Client: The target is a thioesterase domain-containing protein from Pseudomonadota, and the binder is a 94-residue minibinder.
Target sequence: MPDEAAPAAPPGFVYVARAPFVNHVGPLFQAEHDAPGSMTLGIRVDTIHTNTMGFMHGGMIATVCDSAMARAAVFLLQRRTVTLRMALEYFDPVKKGDWLTARGRLVDQDGEVAHTECLVKVGDTLCARGTGVFRLLRKV
Starting binder, the first running best: SLFEYKRKKLKKIIKDLIPINEKKVEKEKKKGNNKVAALIQQNVDVLRQYLKEANDPKLTAEELRILIQKVRVIVFNSGEPAAELLKQILKLLQ
Where does the binder sit?

Consultant: On three neighbouring patches of the target. Binder helix 2 lies along the target's loop at P7 to A9 and the strand around Y15, with L39 in a greasy pocket formed by A6, P7, Y15, P27 and F29. Helix 3 covers Q30, E32 and H33 on one side and the target helix carrying R71, V74 and F75 on the other. Helix 4 adds an edge contact at Q78. Bear in mind that these structures, and every change in binding we discuss, come from a computational model judging predicted interfaces, not from the bench.

Client: The first round pairs V36N with N77S. Binder V36 only grazes target Y15, while N77 sits against V16 and hydrogen-bonds to Q30 and R71. Compare the variant with the running best: which binds the target more tightly?

Consultant: The running best, by a wide margin in the predictions, so it stays. The model finds no placement of the variant it trusts, so there are no new contacts to read. Serine is smaller than asparagine and lacks its amide, so it probably can't replace both hydrogen bonds, though V36N may share the blame.

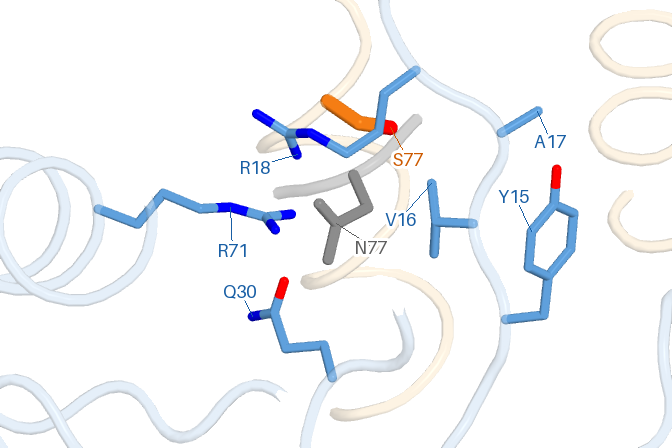
N77S close-up, with the old side chain in gray, the new one in orange and target residues including V16, Q30 and R71 in blue. Each close-up shows one of several predicted models, with close polar atoms joined by dashes; the description keeps to bonds found in a majority of the models.

Client: Next, K35L with A38L. K35 brushes the target's D3 and A6, and A38 brushes A6. How would you characterise the impact on the bound state?

Consultant: Strongly destabilised, according to the model, and the running best is unchanged. Again the variant has no reliable placement. The old contacts were slight, so they don't explain so large a loss.

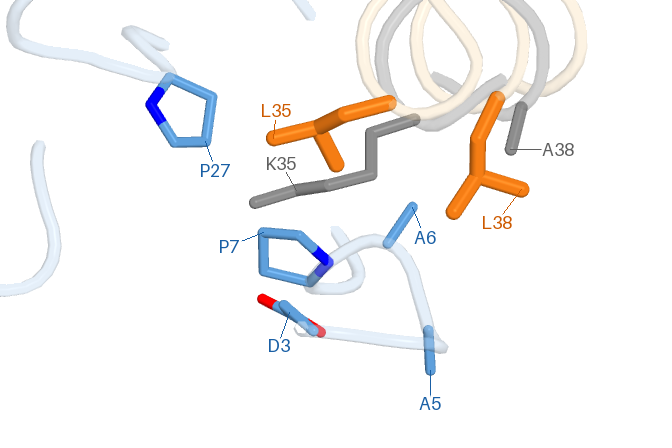
K35L and A38L laid onto the earlier design's pose, near target residues D3, A6 and P7.

Client: Then Q42D with Y50F. Q42's side chain hydrogen-bonds to the backbone of target A9, and Y50 hydrogen-bonds to E32. Does the pair help or hurt?

Consultant: It hurts, and the predicted loss is large. Neither replacement is kept, and the model can't say where the variant would sit. Phenylalanine has no hydroxyl, so the bond to E32 can't survive, which is a likely part of the cost. How much Q42D adds can't be separated out.

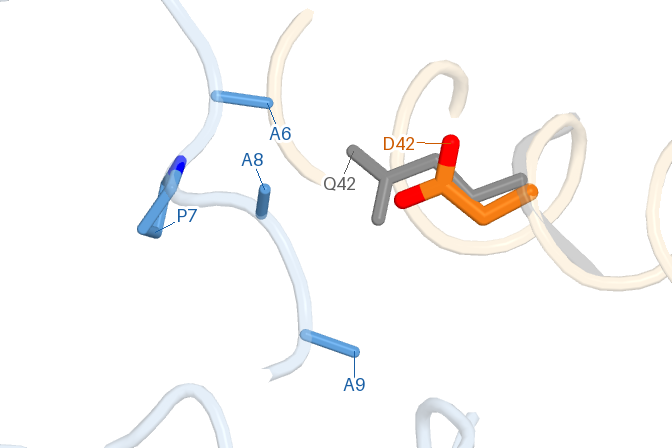
Q42D laid onto the earlier design's pose, near target residues P7, A8 and A9.

Client: The following round has F76L and N77T. F76 packs against target V74 and F75, and its backbone hydrogen-bonds to R18. N77 has the contacts you described, with V16, Q30 and R71. What happens to binding?

Consultant: It likely goes down, and steeply. The running best holds, and the variant's pose is too uncertain to interpret. Leucine is greasy but has no aromatic ring, and threonine has no amide, so both positions probably lose something. The round can't say which matters more.

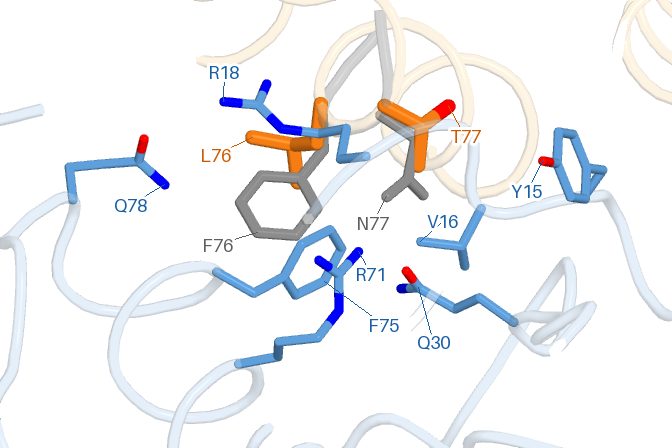
F76L and N77T laid onto the earlier design's pose, near target residues R18, Q30, R71 and F75.

Client: Q42D returns, now with K70Y. Q42 still bonds to the A9 backbone, and K70 packs on E32 and forms a salt bridge with it. Good or bad for binding?

Consultant: Bad, with a large predicted drop, so the running best carries on. No dependable pose emerges here either. Tyrosine lacks lysine's positive charge and so can't make the salt bridge to E32, a plausible reason for some of the loss. Q42D has now been in two failing pairs, but never alone.

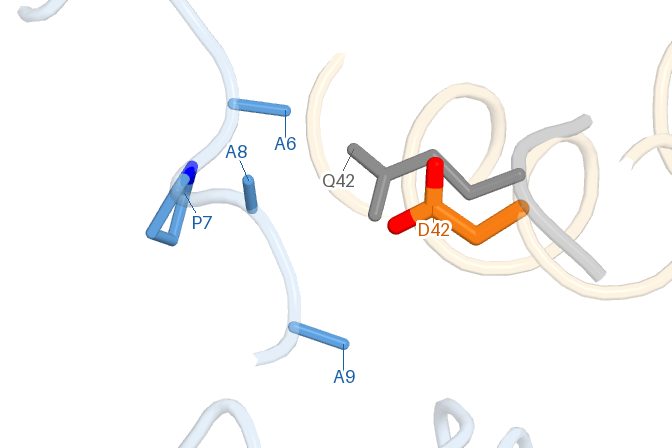
Q42D, from the round with K70Y, laid onto the earlier design's pose near target residues P7, A8 and A9.

Client: K35P and A38V go back to the two positions that graze D3 and A6. Up, down, or flat?

Consultant: Down, and far down in the model's estimate. The running best stays, and the variant can't be placed with confidence. Proline disfavours a helix, and position 35 is in helix 2, so that may contribute. It isn't the whole story for this spot, since K35L with A38L fell just as clearly without a proline.

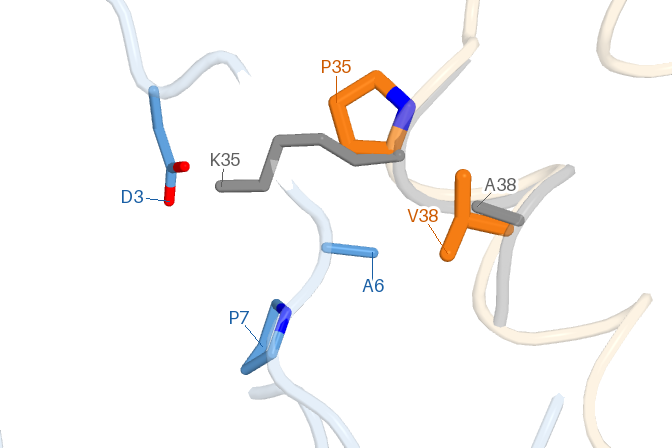
K35P and A38V laid onto the earlier design's pose, near target residues D3, A6 and P7.

Client: Now N43H with R72L. N43 packs on target Y15 and its side chain hydrogen-bonds to the Y15 backbone. R72 packs on F75 and its side chain bonds to the F75 backbone. Which binds more tightly, the variant or the running best?

Consultant: The running best is predicted to, by a large margin, and it remains the reference. The model offers no credible arrangement for the variant. Leucine can't hydrogen-bond through its side chain, so the link to the F75 backbone is probably gone. N43H could be just as responsible.

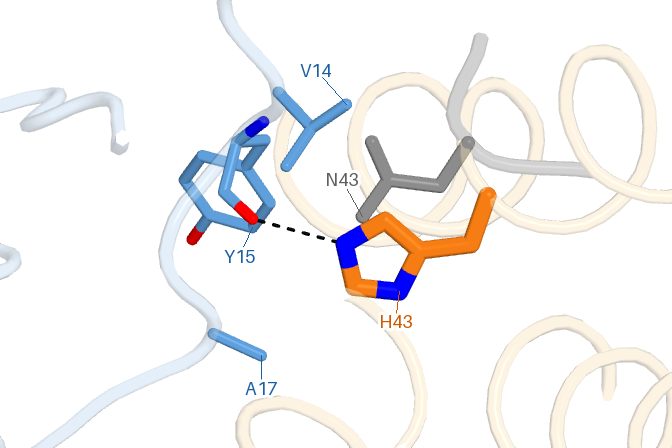
N43H close-up, near target residues V14, Y15 and A17.

Client: V36L and N43K come next. V36 lightly touches Y15, and N43 has the Y15 contacts just mentioned. What is the impact on the bound state?

Consultant: Heavily destabilising, as modelled, and neither replacement is carried forward. The pose is again unresolved. Lysine is longer than asparagine and charged, which may suit the close contact with Y15 poorly. V36L can't be cleared, because the two came together.

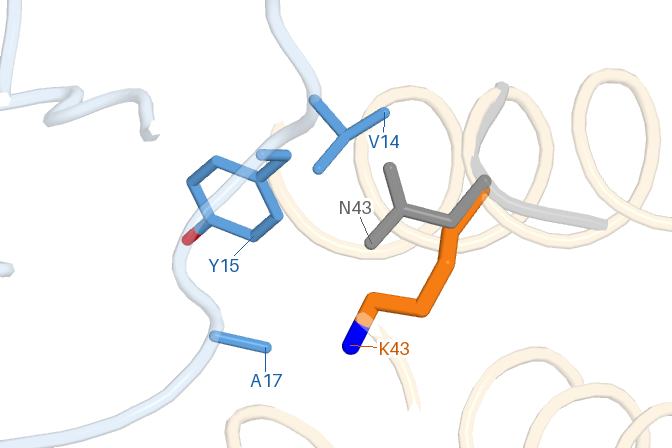
N43K laid onto the earlier design's pose, near target residues V14, Y15 and A17.

Client: This round moves to the edges with I66W and L90F. I66 just reaches H33, and L90 packs on Q78. Help or hurt?

Consultant: Hurts, in the model's view, though less severely than the rounds so far. The running best stands. This time the contacts can be read: W66 packs properly on H33, F90 keeps Q78, K35 gains A6 and F76 gains the target's M39. However, K70 loses its salt bridge with E32. Larger side chains at the edge may have shifted the binder enough to cost that charge pairing.

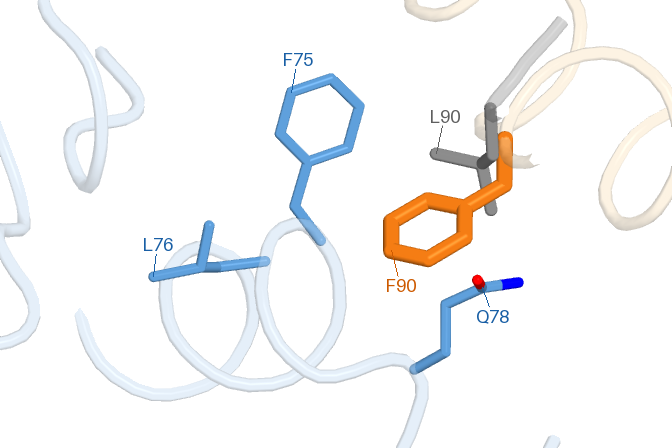
L90F close-up, near target residues F75, L76 and Q78.

Client: Next, Q69H with K70Q. Q69 packs on H33, and K70 has its packing and salt bridge with E32. What happens to binding?

Consultant: It likely goes down a long way, so the running best is kept. No trustworthy pose comes back. Glutamine is uncharged and can't form the salt bridge with E32, a probable factor, but Q69H changed in the same round.

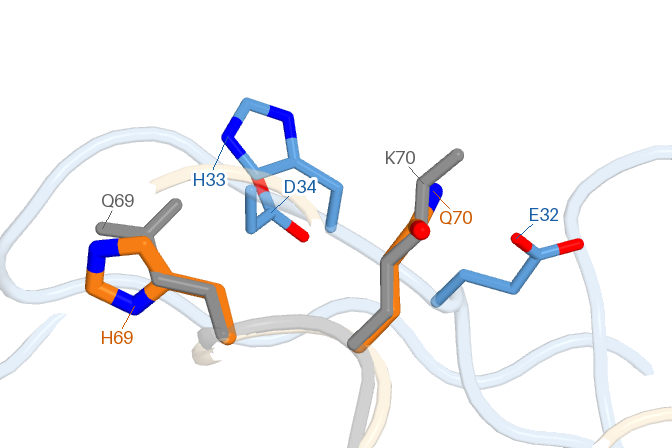
Q69H and K70Q laid onto the earlier design's pose, near target residues E32 and H33.

Client: L39Q and L86F, then. L39 fills the pocket of A6, P7, Y15, P27 and F29, while L86 skims Q78. Good or bad?

Consultant: Bad, with a large predicted loss, and the running best is untouched. Q39 keeps only A6 and Y15. F86 now packs on Q78 and Q42 picks up A8, but K70's salt bridge disappears. A polar side chain is likely a poor match for such a greasy pocket.

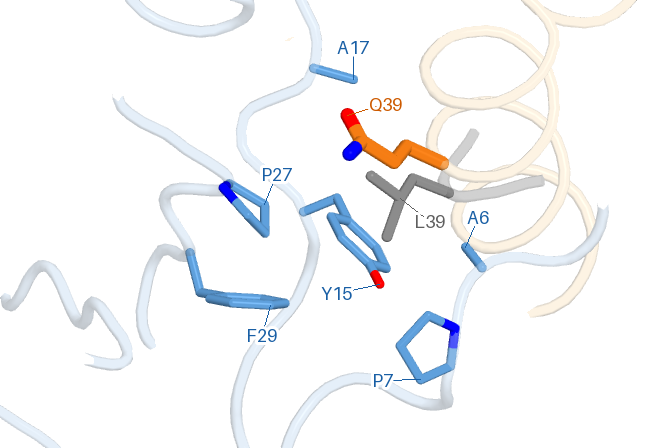
L39Q close-up, near target residues P7, Y15, P27 and F29.

Client: N43K comes back with K70R. N43 bonds to the Y15 backbone, and K70 pairs with E32. Up, down, or flat?

Consultant: Down, and sharply, on the model's reckoning. The running best persists, with no firm pose for the variant. Arginine keeps the positive charge, so lost charge can't be the explanation here. N43K has now been in two failing pairs, which makes it a suspect, though not a proven one.

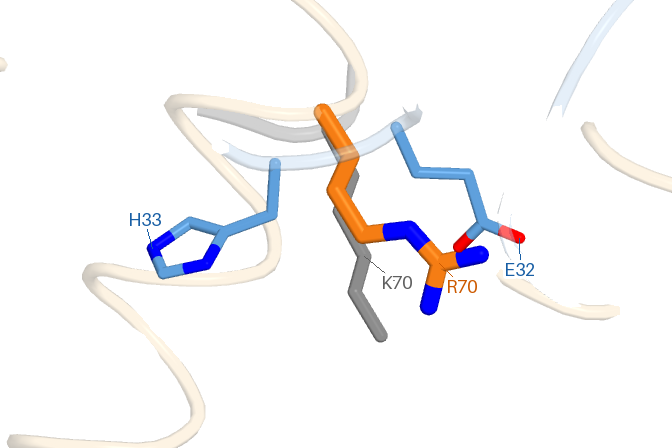
K70R laid onto the earlier design's pose, near target residues E32 and H33.

Client: L39I with L86N puts a different greasy residue in the pocket and a polar one beside Q78, which L86 only skims. Which is tighter, this variant or the running best?

Consultant: The running best, in the predictions. The loss is clear but smaller than with L39Q and L86F, and nothing is carried forward. I39 keeps A6, P7, Y15 and P27 but drops F29. N86 gains a hydrogen bond to Q78, and K70 again loses its salt bridge. Isoleucine is greasy but differently shaped from leucine, so it may fill the pocket less well.

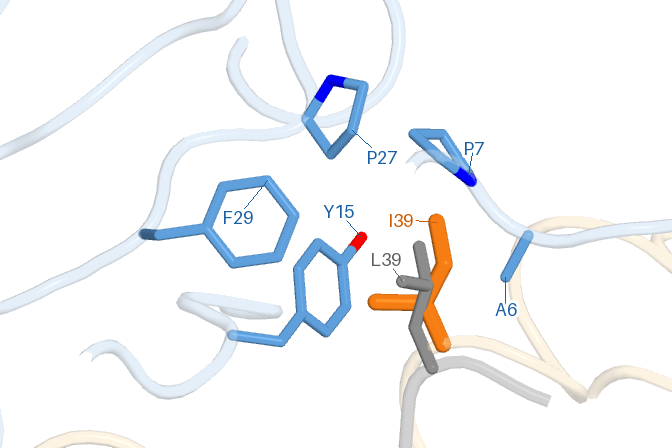
L39I close-up, near target residues P7, Y15, P27 and F29.

Client: Q69T and I74V are next. Q69 packs on H33, and I74 packs on V14. How does the bound state respond?

Consultant: It is essentially unaltered, as computed, and the running best stays in place. T69 trades packing for a hydrogen bond to H33, V74 still packs on V14, and I40 loses A17. Both replacements keep the main neighbour they had, which probably explains the small effect.

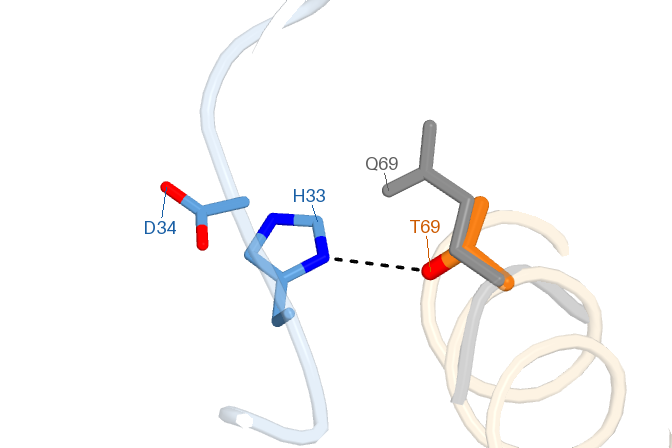
Q69T close-up, near target residues H33 and D34.

Client: V46T and F76Y. V46 barely meets V14. F76 packs on V74 and F75, with its backbone bonded to R18. Help or hurt?

Consultant: Helps, the model expects, and by a clear step. This variant becomes the running best. Y76 keeps the old contacts and adds packing on R18 and R71. T46 meets V14 as lightly as before, Q42 gains A8 and I40 loses A17. Tyrosine keeps the aromatic ring and adds a polar hydroxyl, which may suit a spot between greasy residues and arginines. The contacts point to F76Y, but V46T wasn't tested apart.

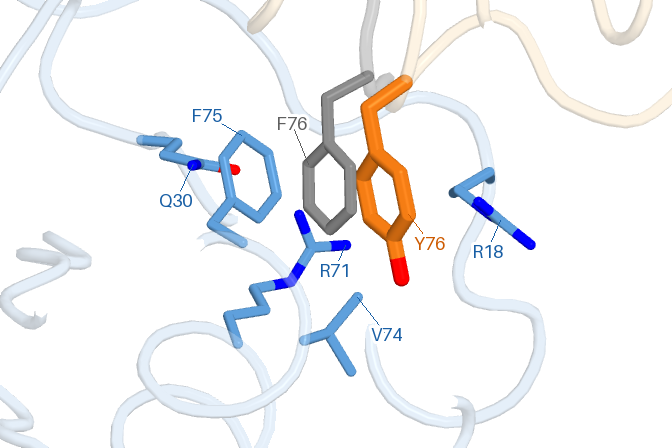
F76Y close-up, near target residues R18, R71, V74 and F75.

Client: From that new running best, Q69E with R72Q. Q69 now lightly touches E32 and H33, and R72 packs on F75 and bonds to its backbone. What happens to binding?

Consultant: It likely goes up, again by a clear step, and both replacements are carried forward. E69 packs on H33 and hydrogen-bonds to it. Q72 still packs on F75 but gives up the backbone bond, and L39 gains A8. The firmer hold on H33 may outweigh the bond lost at F75, though the two effects can't be separated.

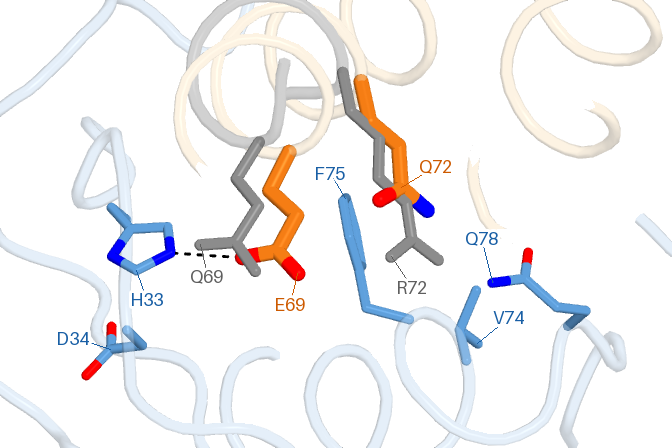
R72Q and Q69E close-up, near target residues H33, V74 and F75.

Client: Where does that leave the design?

Consultant: This last running best is the overall best, predicted to bind better than the start. It differs by V46T, Q69E, R72Q and F76Y.
Final binder: SLFEYKRKKLKKIIKDLIPINEKKVEKEKKKGNNKVAALIQQNVDTLRQYLKEANDPKLTAEELRILIEKVQVIVYNSGEPAAELLKQILKLLQ

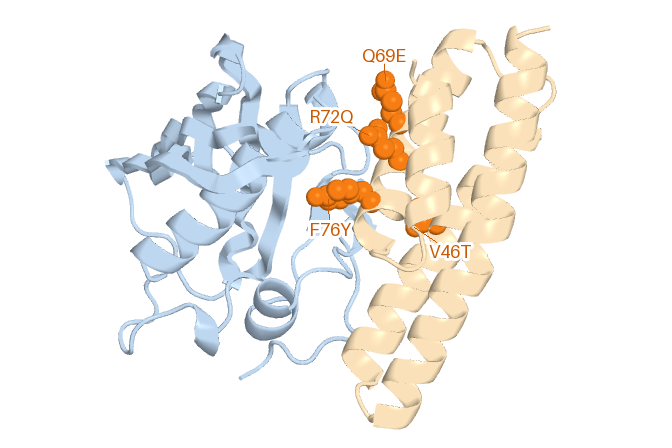
The whole final complex, with the target in pale blue, the binder in pale orange and the side chains that differ from the start as orange spheres.

Client: So what does this target want from a binder?

Consultant: The predictions favor a greasy residue at position 39, best as leucine, to fill the pocket of P7, Y15, P27 and F29; glutamine and isoleucine there both came with losses. They favor an aromatic at 76, with tyrosine ahead of phenylalanine, against V74, F75 and the two arginines. They also favor asparagine at 77, where serine and threonine both sat in failing pairs.

Beside Y15 and A9, keep the side chains that bond to the target's backbone, N43 and Q42. Every replacement tried there fell, though always with a partner. Y50 and K70 both face E32, and keeping them is the safer choice. At 70, even arginine was in a losing pair, so positive charge alone may not be enough.

Position 69 is more forgiving: threonine was level, and glutamate, which engages H33, was in a winning pair. Position 72 seems to need contact with F75 more than a charge, since glutamine was in that same pair while leucine was in a losing one. Valine does as well as isoleucine at 74, against V14.

Avoid polar residues in the pocket, and be wary of bulk at 66, 86 and 90. Leave 35, 36 and 38 alone too: their contacts are light, yet every pair that changed them fell, for reasons the contacts don't fully show.